The target is a pyridoxamine 5'-phosphate oxidase family protein from a Patescibacteria bacterium.

Target sequence: MSRPENFKKNEKAKYFLNQHWATTIVSTADKQGKPRAALFASLTMIDNSTIIMACSDFQKTYKNLKENPYAHFLVIGLGRDYLDYEGVDGVRVIAKLAKDKKDGAYFKLFQKKMSSIGYKMTNYLVFKVIEIHSLAFMPRIENNKDK

Starting binder sequence: MKKVIVTRPLYVESPEELVEYLSKFPGVVSVELSNEEAEEIDGVDVVVGELKITLDDGSVQDMGVVLAKVEAEIEENGEFEEKNVLLAKAYDLN

Co-folded model of the target and the binder:
């Protein structure tokens, strides 16, 4: 069940975005299109179309999202089976910022987490998924006689 | 120093099932879920909580958990069925 090879795109995105060790590269751009990429680990894909993410309003990523609400989420994960050392698997998700929240249970939990490492969390962001794409760097060696 | 690493998201039918699942890991002495709080985020029912895992080397691991109510395809007896379950993701708090 938790193996990604048989998932619909939504199940694959939930699998990789919600992995504990999988750190997500979040790319944003300002209104002129100048890009930025940053690492975020405090995020959850909470259903097939919704991603929540802890953020701080002094970060350039946040400022970009207020000017240009699109974000690209790149998650690189372990491949399946015995090919992990040769294969890279994962997902790329394009989403649009829908809500910017400063309260609630998720906010309180992640404010506690961020405070424990000396950072001030000011917001969590709610994104609505637009596109999901599988990530594959290398061709997989598959036995085509198994369907 | 021992530590539980949940490398993949978990589908559970209840918060109690999550606790039971984690309690079966080698080296785990106890698992406690506390401070559960419900929130609706953009139409999605979510429960947030804190996990405390005590390990047999005396260490204690604190995690946050997000449990989101989702529909998922779950394999049962060789078939995939759509079910309403909780998708659980755990985070280190320290």

Nothing here is measured: every structure and every effect on binding is a prediction.

## Step 1: positions 44 and 75

The starting binder is the first incumbent, or best design so far. Its strand residue Val44 rests against target Ile46 and Asp47, while its Glu75 grazes target Met1. How does Val44→Tyr + Glu75→Asp affect the thermodynamic favourability of binding?

Prediction: It goes down sharply. No reliable bound arrangement emerges, perhaps because tyrosine is too bulky for valine's place.

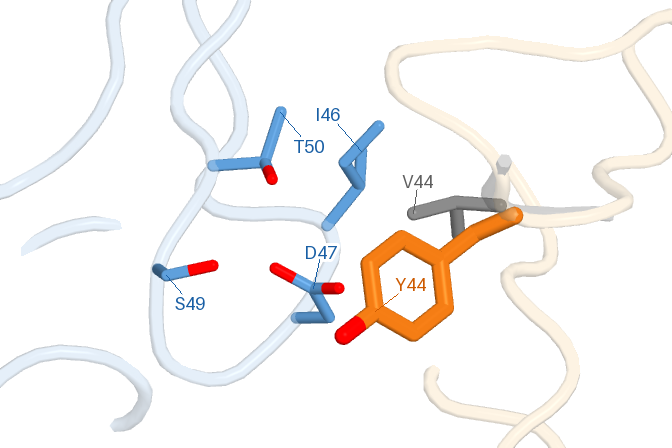
Val44→Tyr overlaid on the incumbent's pose near target Ile46 and Asp47, with the old side chain gray, the new one orange and target residues blue. These views use one predicted model apiece and draw its polar contacts as dashes; the description keeps to bonds found in a majority of the models.

## Step 2: positions 44 and 91

Besides Val44 beside target Ile46, the binder has strand residue Tyr91, which touches target Ser42 and Phe110 and hydrogen-bonds to Thr44 and the Leu43 backbone. What does Val44→Tyr + Tyr91→His do to binding strength?

Prediction: It decreases greatly, and the binder's placement is uncertain. The recurring Tyr44 is suspect, though it is never tested alone.

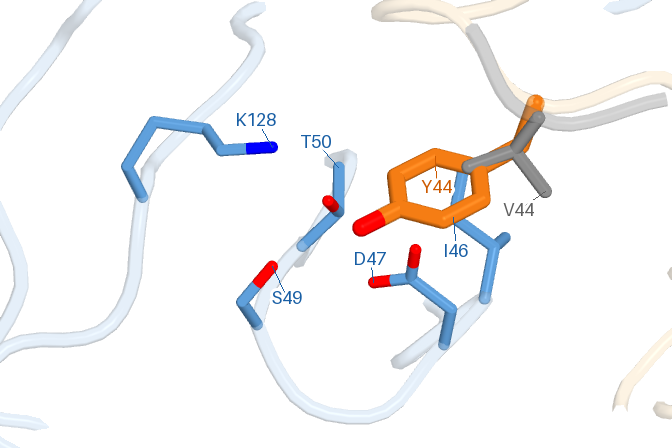
Val44→Tyr overlaid near target Ile46, Asp47 and Thr50.

## Step 3: positions 72 and 74

On one binder strand, Ala72 brushes target Glu11 and Ile74 makes no lasting contact. Does Ala72→Tyr + Ile74→Met improve binding over the incumbent?

Prediction: No, binding declines steeply, with no dependable pose. The sparse original contacts do not explain why.

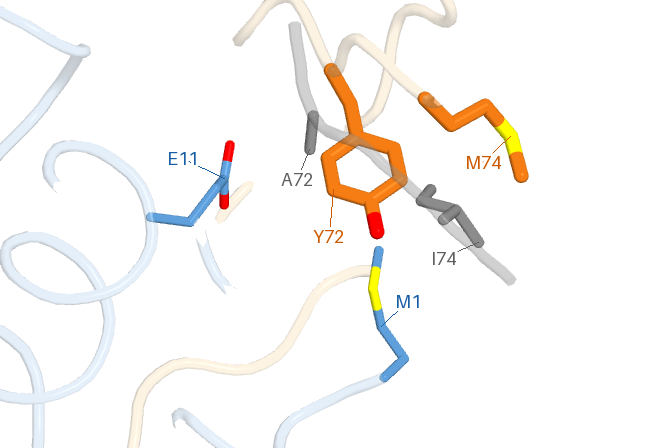
Ala72→Tyr + Ile74→Met overlaid near target Met1 and Glu11.

## Step 4: positions 37 and 75

Binder strand residue Glu37 touches target Ala105 and forms a salt bridge with Lys108; binder Glu75 skims target Met1. How does Glu37→Asp + Glu75→Arg affect the favourability of binding?

Prediction: It falls a long way, and the complex is poorly defined. Aspartate keeps the charge but may be too short to reach this target helix.

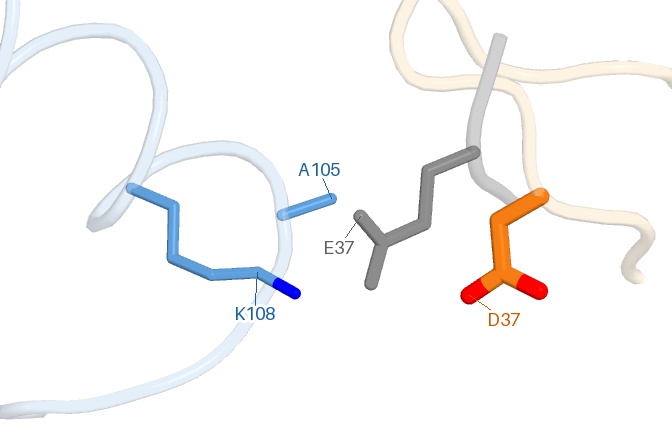
Glu37→Asp overlaid near target Ala105 and Lys108.

## Step 5: positions 74 and 92

Binder Ile74 has no regular target partner, and strand residue Asp92 only grazes target Lys113. What is the impact of Ile74→Tyr + Asp92→His on binding strength?

Prediction: It drops sharply, leaving no trustworthy pose. Losing a negative charge near the target's lysines could matter, but so could the ring at 74.

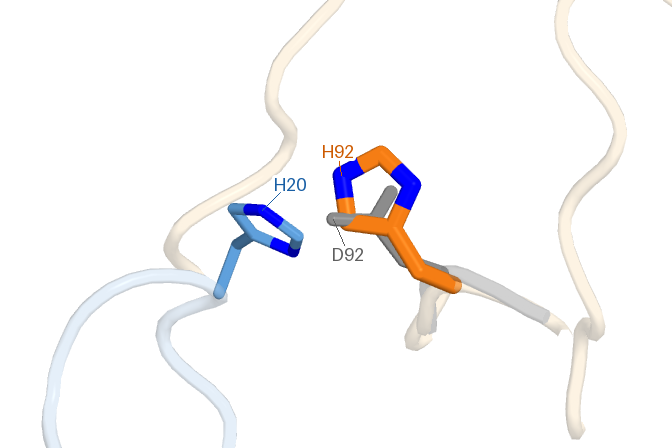
Asp92→His overlaid near target His20.

## Step 6: positions 75 and 91

Binder Glu75 lies at the fringe by target Met1, while Tyr91 hydrogen-bonds to target Leu43 and Thr44 and touches Ser42 and Phe110. Does Glu75→Arg + Tyr91→Phe bind better than the incumbent?

Prediction: Yes, binding improves greatly, and this becomes the incumbent. Phe91 gives up the hydrogen bonds and nestles against target Leu109, Phe110 and Lys113; Arg75 finds no steady partner. Binder Asp42 gains a backbone hydrogen bond with target Lys128, while binder Glu37 loses its salt bridge. A nonpolar ring plausibly suits this greasy helix face, although the mutations share the credit.

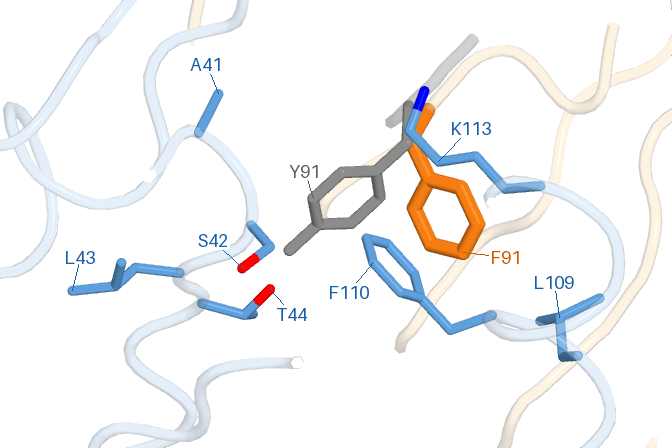
Tyr91→Phe among target Leu43, Thr44, Leu109, Phe110 and Lys113.

## Step 7: positions 91 and 92

Binder Phe91 now lies against target Leu109, Phe110 and Lys113, with neighbouring Asp92 just reaching that lysine. How does Phe91→Met + Asp92→Gln change the favourability of binding?

Prediction: It goes down steeply, with no settled pose. Flexible methionine may be a poor substitute for a flat ring, and the lost charge may add to the cost.

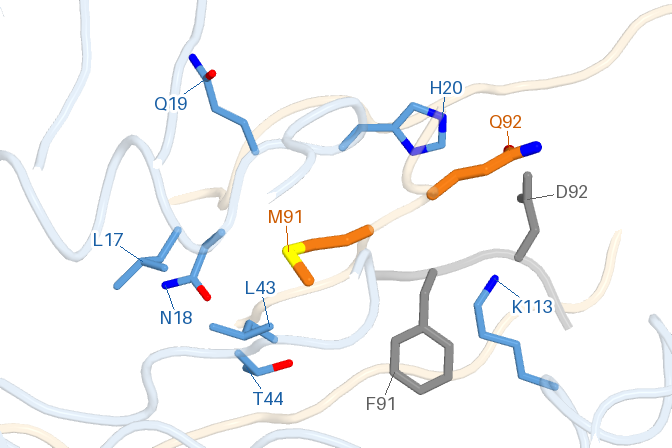
Phe91→Met + Asp92→Gln overlaid near target Leu43, Thr44 and Lys113.

## Step 8: positions 11 and 37

On the binder's strands, Tyr11 hydrogen-bonds to target Glu11 and Lys14, and Glu37 touches target Ala105. What does Tyr11→Arg + Glu37→Lys do to binding strength?

Prediction: It decreases greatly, and no clear docking emerges. Both mutations bring positive charge near target lysines, Lys14 and Lys108, so repulsion is plausible.

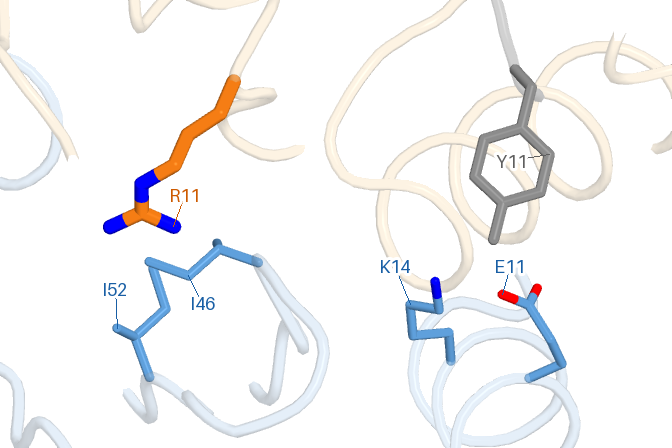
Tyr11→Arg overlaid near target Glu11 and Lys14.

## Step 9: positions 48 and 73

Binder strand residue Val48 sits against target Ala105, Tyr106 and Leu109, and binder Glu73 touches target Phe7. Does Val48→Ala + Glu73→Lys improve on the incumbent?

Prediction: No, binding declines heavily and the pose is uncertain. Alanine probably underfills the hydrophobic patch, while the charge reversal may also hurt.

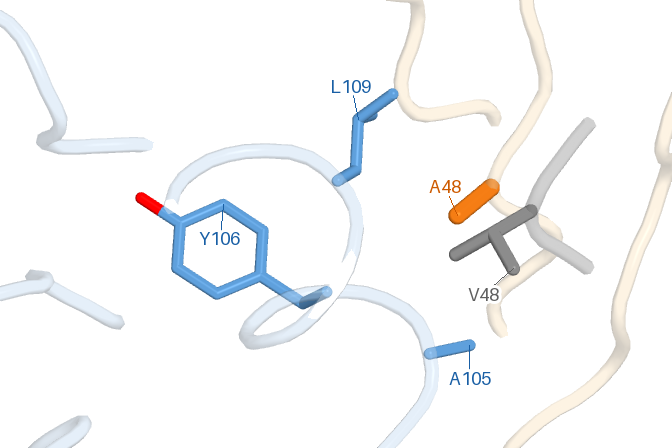
Val48→Ala beside target Ala105, Tyr106 and Leu109.

## Step 10: positions 8 and 74

Binder loop residue Arg8 leans on target Tyr15, while Ile74 has no lasting contact. How is the favourability of binding affected by Arg8→Tyr + Ile74→Val?

Prediction: It goes up, giving a new incumbent. Tyr8 meets target Asn18 and makes a backbone hydrogen bond with Gln19; Val74 stays out of contact. Binder Pro9 and Leu87 pick up target Lys14 and Ile46 respectively, while binder Thr7 lets go of target His20 and Trp21. An uncharged ring may settle better on this polar patch, though its effect is not isolated.

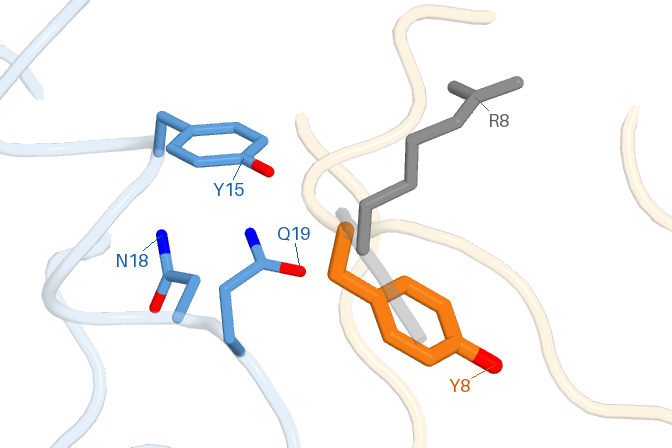
Arg8→Tyr beside target Tyr15, Asn18 and Gln19.

## Step 11: positions 50 and 93

Binder strand residue Glu50 forms a salt bridge with target Lys112; both it and the binder's loop residue Leu93 touch target Leu109. What is the impact of Glu50→Thr + Leu93→Trp on binding strength?

Prediction: It falls sharply, without a credible pose. Threonine cannot form the salt bridge, and tryptophan may crowd the helix.

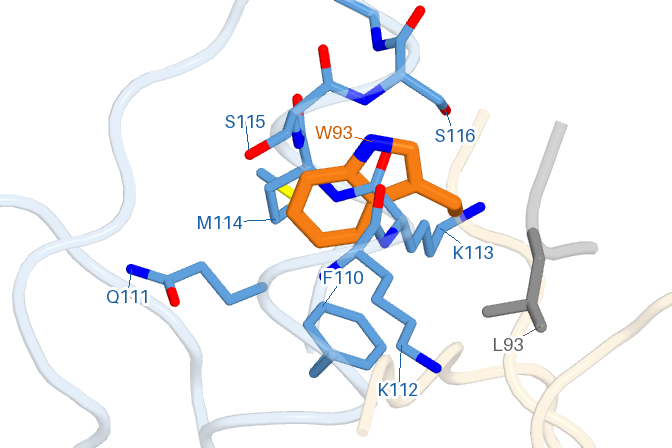
Leu93→Trp overlaid near target Lys112, Lys113 and Ser116.

## Step 12: positions 48 and 73

Binder Val48 contacts target Ala105, Tyr106 and Leu109, while Glu73 now skims target Arg3 and Phe7. Does Val48→Leu + Glu73→Gln bind better than the incumbent?

Prediction: No, binding is much weaker. Leu48 keeps the same partners and Gln73 reaches target Lys8, but the binder shifts and its Tyr8 loses target Asn18 and Gln19. Together with step 9, this suggests valine's size fits best, although both steps also remove the acid at 73.

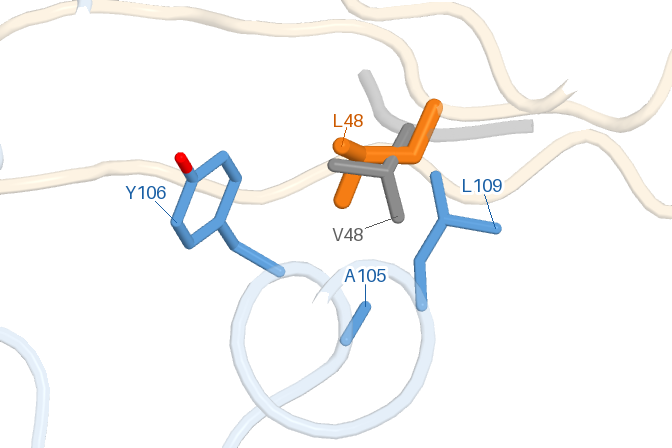
Val48→Leu beside target Ala105, Tyr106 and Leu109.

## Step 13: positions 50 and 80

Binder Glu50 touches target Leu109 and pairs with Lys112, and binder strand residue Phe80 rests on target Ser2. How does Glu50→Asp + Phe80→Gln affect the favourability of binding?

Prediction: It goes down greatly. Asp50 forms salt bridges with target Lys112 and Lys113 but leaves Leu109, and Gln80 has no steady contact. The binder moves, breaking hydrogen bonds from its Tyr8 and Tyr11 to target Gln19 and Lys14. Charge alone seems insufficient at 50; glutamate's length may matter too.

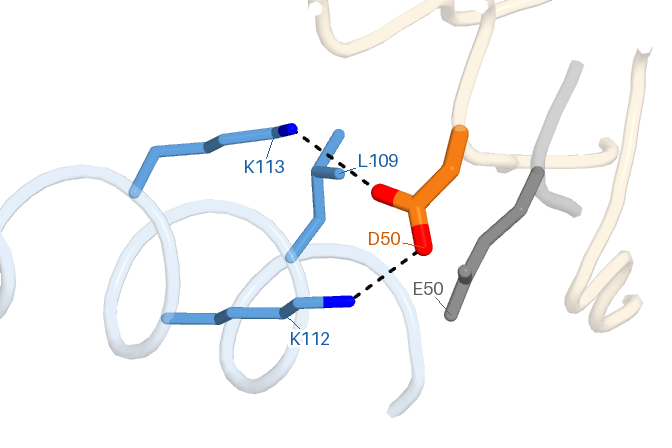
Glu50→Asp beside target Leu109, Lys112 and Lys113.

## Step 14: positions 5 and 55

Binder loop residue Ile5 lies against target His20, while strand residue Leu55 has no regular target contact. What does Ile5→Gln + Leu55→Phe do to binding strength?

Prediction: It increases, and this variant takes over as incumbent. Gln5 still touches target His20 and adds a hydrogen bond, as an amide beside histidine readily can. That may explain the gain, though Phe55, still out of contact, could help through the binder's fold.

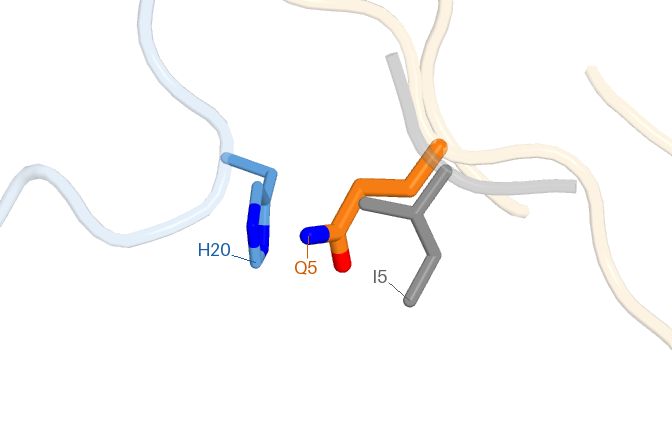
Ile5→Gln beside target His20.

## Step 15: positions 68 and 93

Binder strand residue Ala68 touches target Ile46. Binder Leu93 contacts target Leu109 and Lys113, with a backbone hydrogen bond to Ser116. Does Ala68→Met + Leu93→Tyr improve on the incumbent?

Prediction: No, binding declines sharply. Met68 reaches target Thr44 as well as Ile46, but Tyr93 holds no steady contact, and the shifted binder loses its Gln5 link to target His20. As in step 11, a large ring may fit poorly at 93; the extra bulk at 68 could also displace the binder.

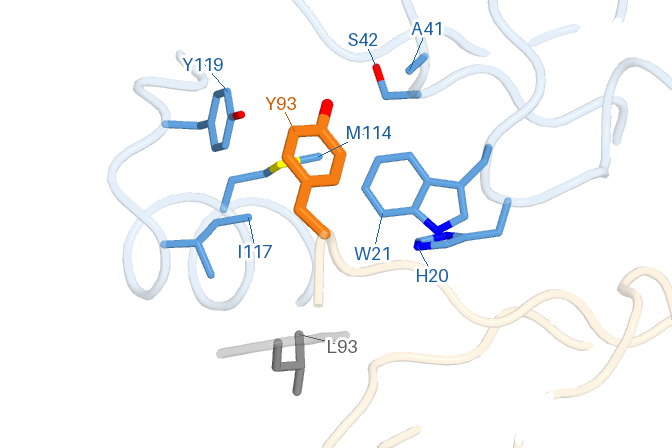
Leu93→Tyr near target Met114, Ile117 and Tyr119, with the old binder overlaid on the new pose.

## Step 16: positions 7 and 87

Binder loop residue Thr7 brushes target Tyr15 and Gln19, and strand residue Leu87 spans target Lys14 and Ile46. How does Thr7→Asp + Leu87→Ile change the favourability of binding?

Prediction: It goes down. Asp7 hydrogen-bonds to target Tyr15 and Trp21, but Ile87 keeps only Ile46, and binder Tyr8, Pro9 and Tyr11 each lose some packing. The new bonds apparently fail to repay that loss.

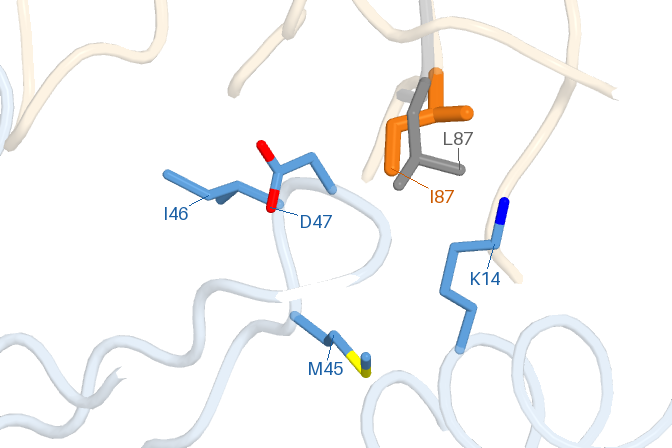
Leu87→Ile beside target Lys14 and Ile46.

## Step 17: positions 73 and 92

Binder Glu73 grazes target Ser2 and Phe7, and Asp92 makes a backbone hydrogen bond with target Lys113. What is the impact of Glu73→Met + Asp92→Gln on binding strength?

Prediction: It decreases greatly, with no convincing pose. These light contacts explain little, but removing acids may weaken attraction to the lysine-rich target.

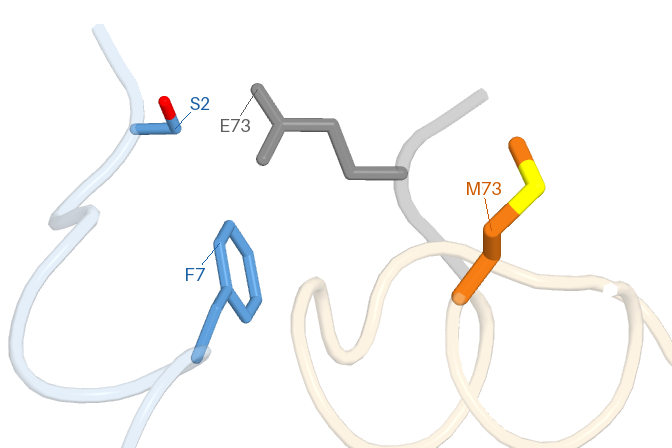
Glu73→Met overlaid near target Ser2 and Phe7.

## Step 18: positions 5 and 91

Binder Gln5 hydrogen-bonds to target His20, and Phe91 lies against target Leu109, Phe110 and Lys113. Does Gln5→Ile + Phe91→Tyr bind better than the incumbent?

Prediction: No, binding is much weaker. Ile5 moves to target Trp21, while Tyr91 regains its hydrogen bonds to target Leu43 and Thr44 but loses Leu109. This supports the readings of steps 6 and 14 without separating the two positions.

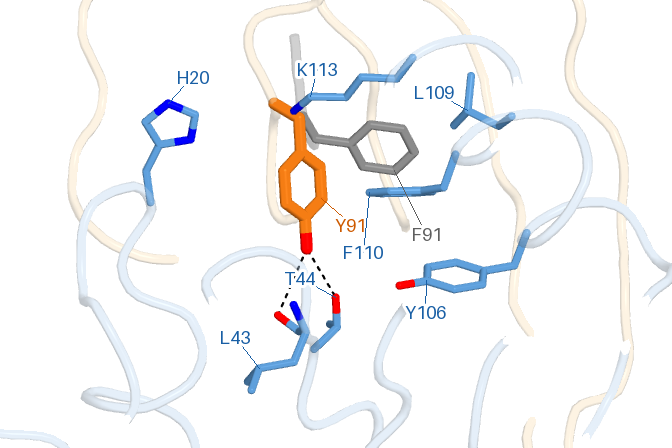
Phe91→Tyr among target Leu43, Thr44, Leu109, Phe110 and Lys113.

## What the target wants

The best design comes from step 14 and carries Ile5→Gln + Arg8→Tyr + Leu55→Phe + Ile74→Val + Glu75→Arg + Tyr91→Phe. It is predicted to bind far better than the start, with a confidently modelled interface.

Final binder sequence: MKKVQVTYPLYVESPEELVEYLSKFPGVVSVELSNEEAEEIDGVDVVVGELKITFDDGSVQDMGVVLAKVEAEVRENGEFEEKNVLLAKAFDLN

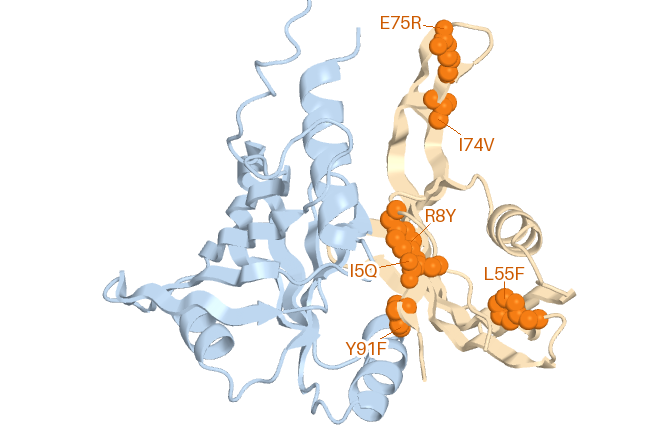
The final complex, with the target pale blue, the binder pale orange and side chains that differ from the start as orange spheres.

The predictions favor closely fitted nonpolar side chains along the target helix from Ala105 to Lys113: phenylalanine at binder position 91, valine at 48 and leucine at 93. Binder Ile41, Val44, Ala68 and Leu87 cover a further hydrophobic patch around target Ile46.

At the edges, they favor acids, with binder Glu50 pairing with target Lys112 and the unmutated Asp42 with target Lys99 and Lys128. Binder Glu39, also unmutated, hydrogen-bonds to the backbone of target Ala105 and Tyr106. Uncharged hydrogen-bonding residues suit the target's Glu11 to His20 stretch: glutamine at binder position 5 and tyrosine at 8 and 11.

The predictions disfavor large rings at binder positions 44 and 93, resizing Val48, replacing Phe91, and shortening or removing the acids at 37, 50, 73 and 92. Because mutations come in pairs, each preference remains an inference, but added hydrogen bonds or salt bridges repeatedly fail to help when packing is lost.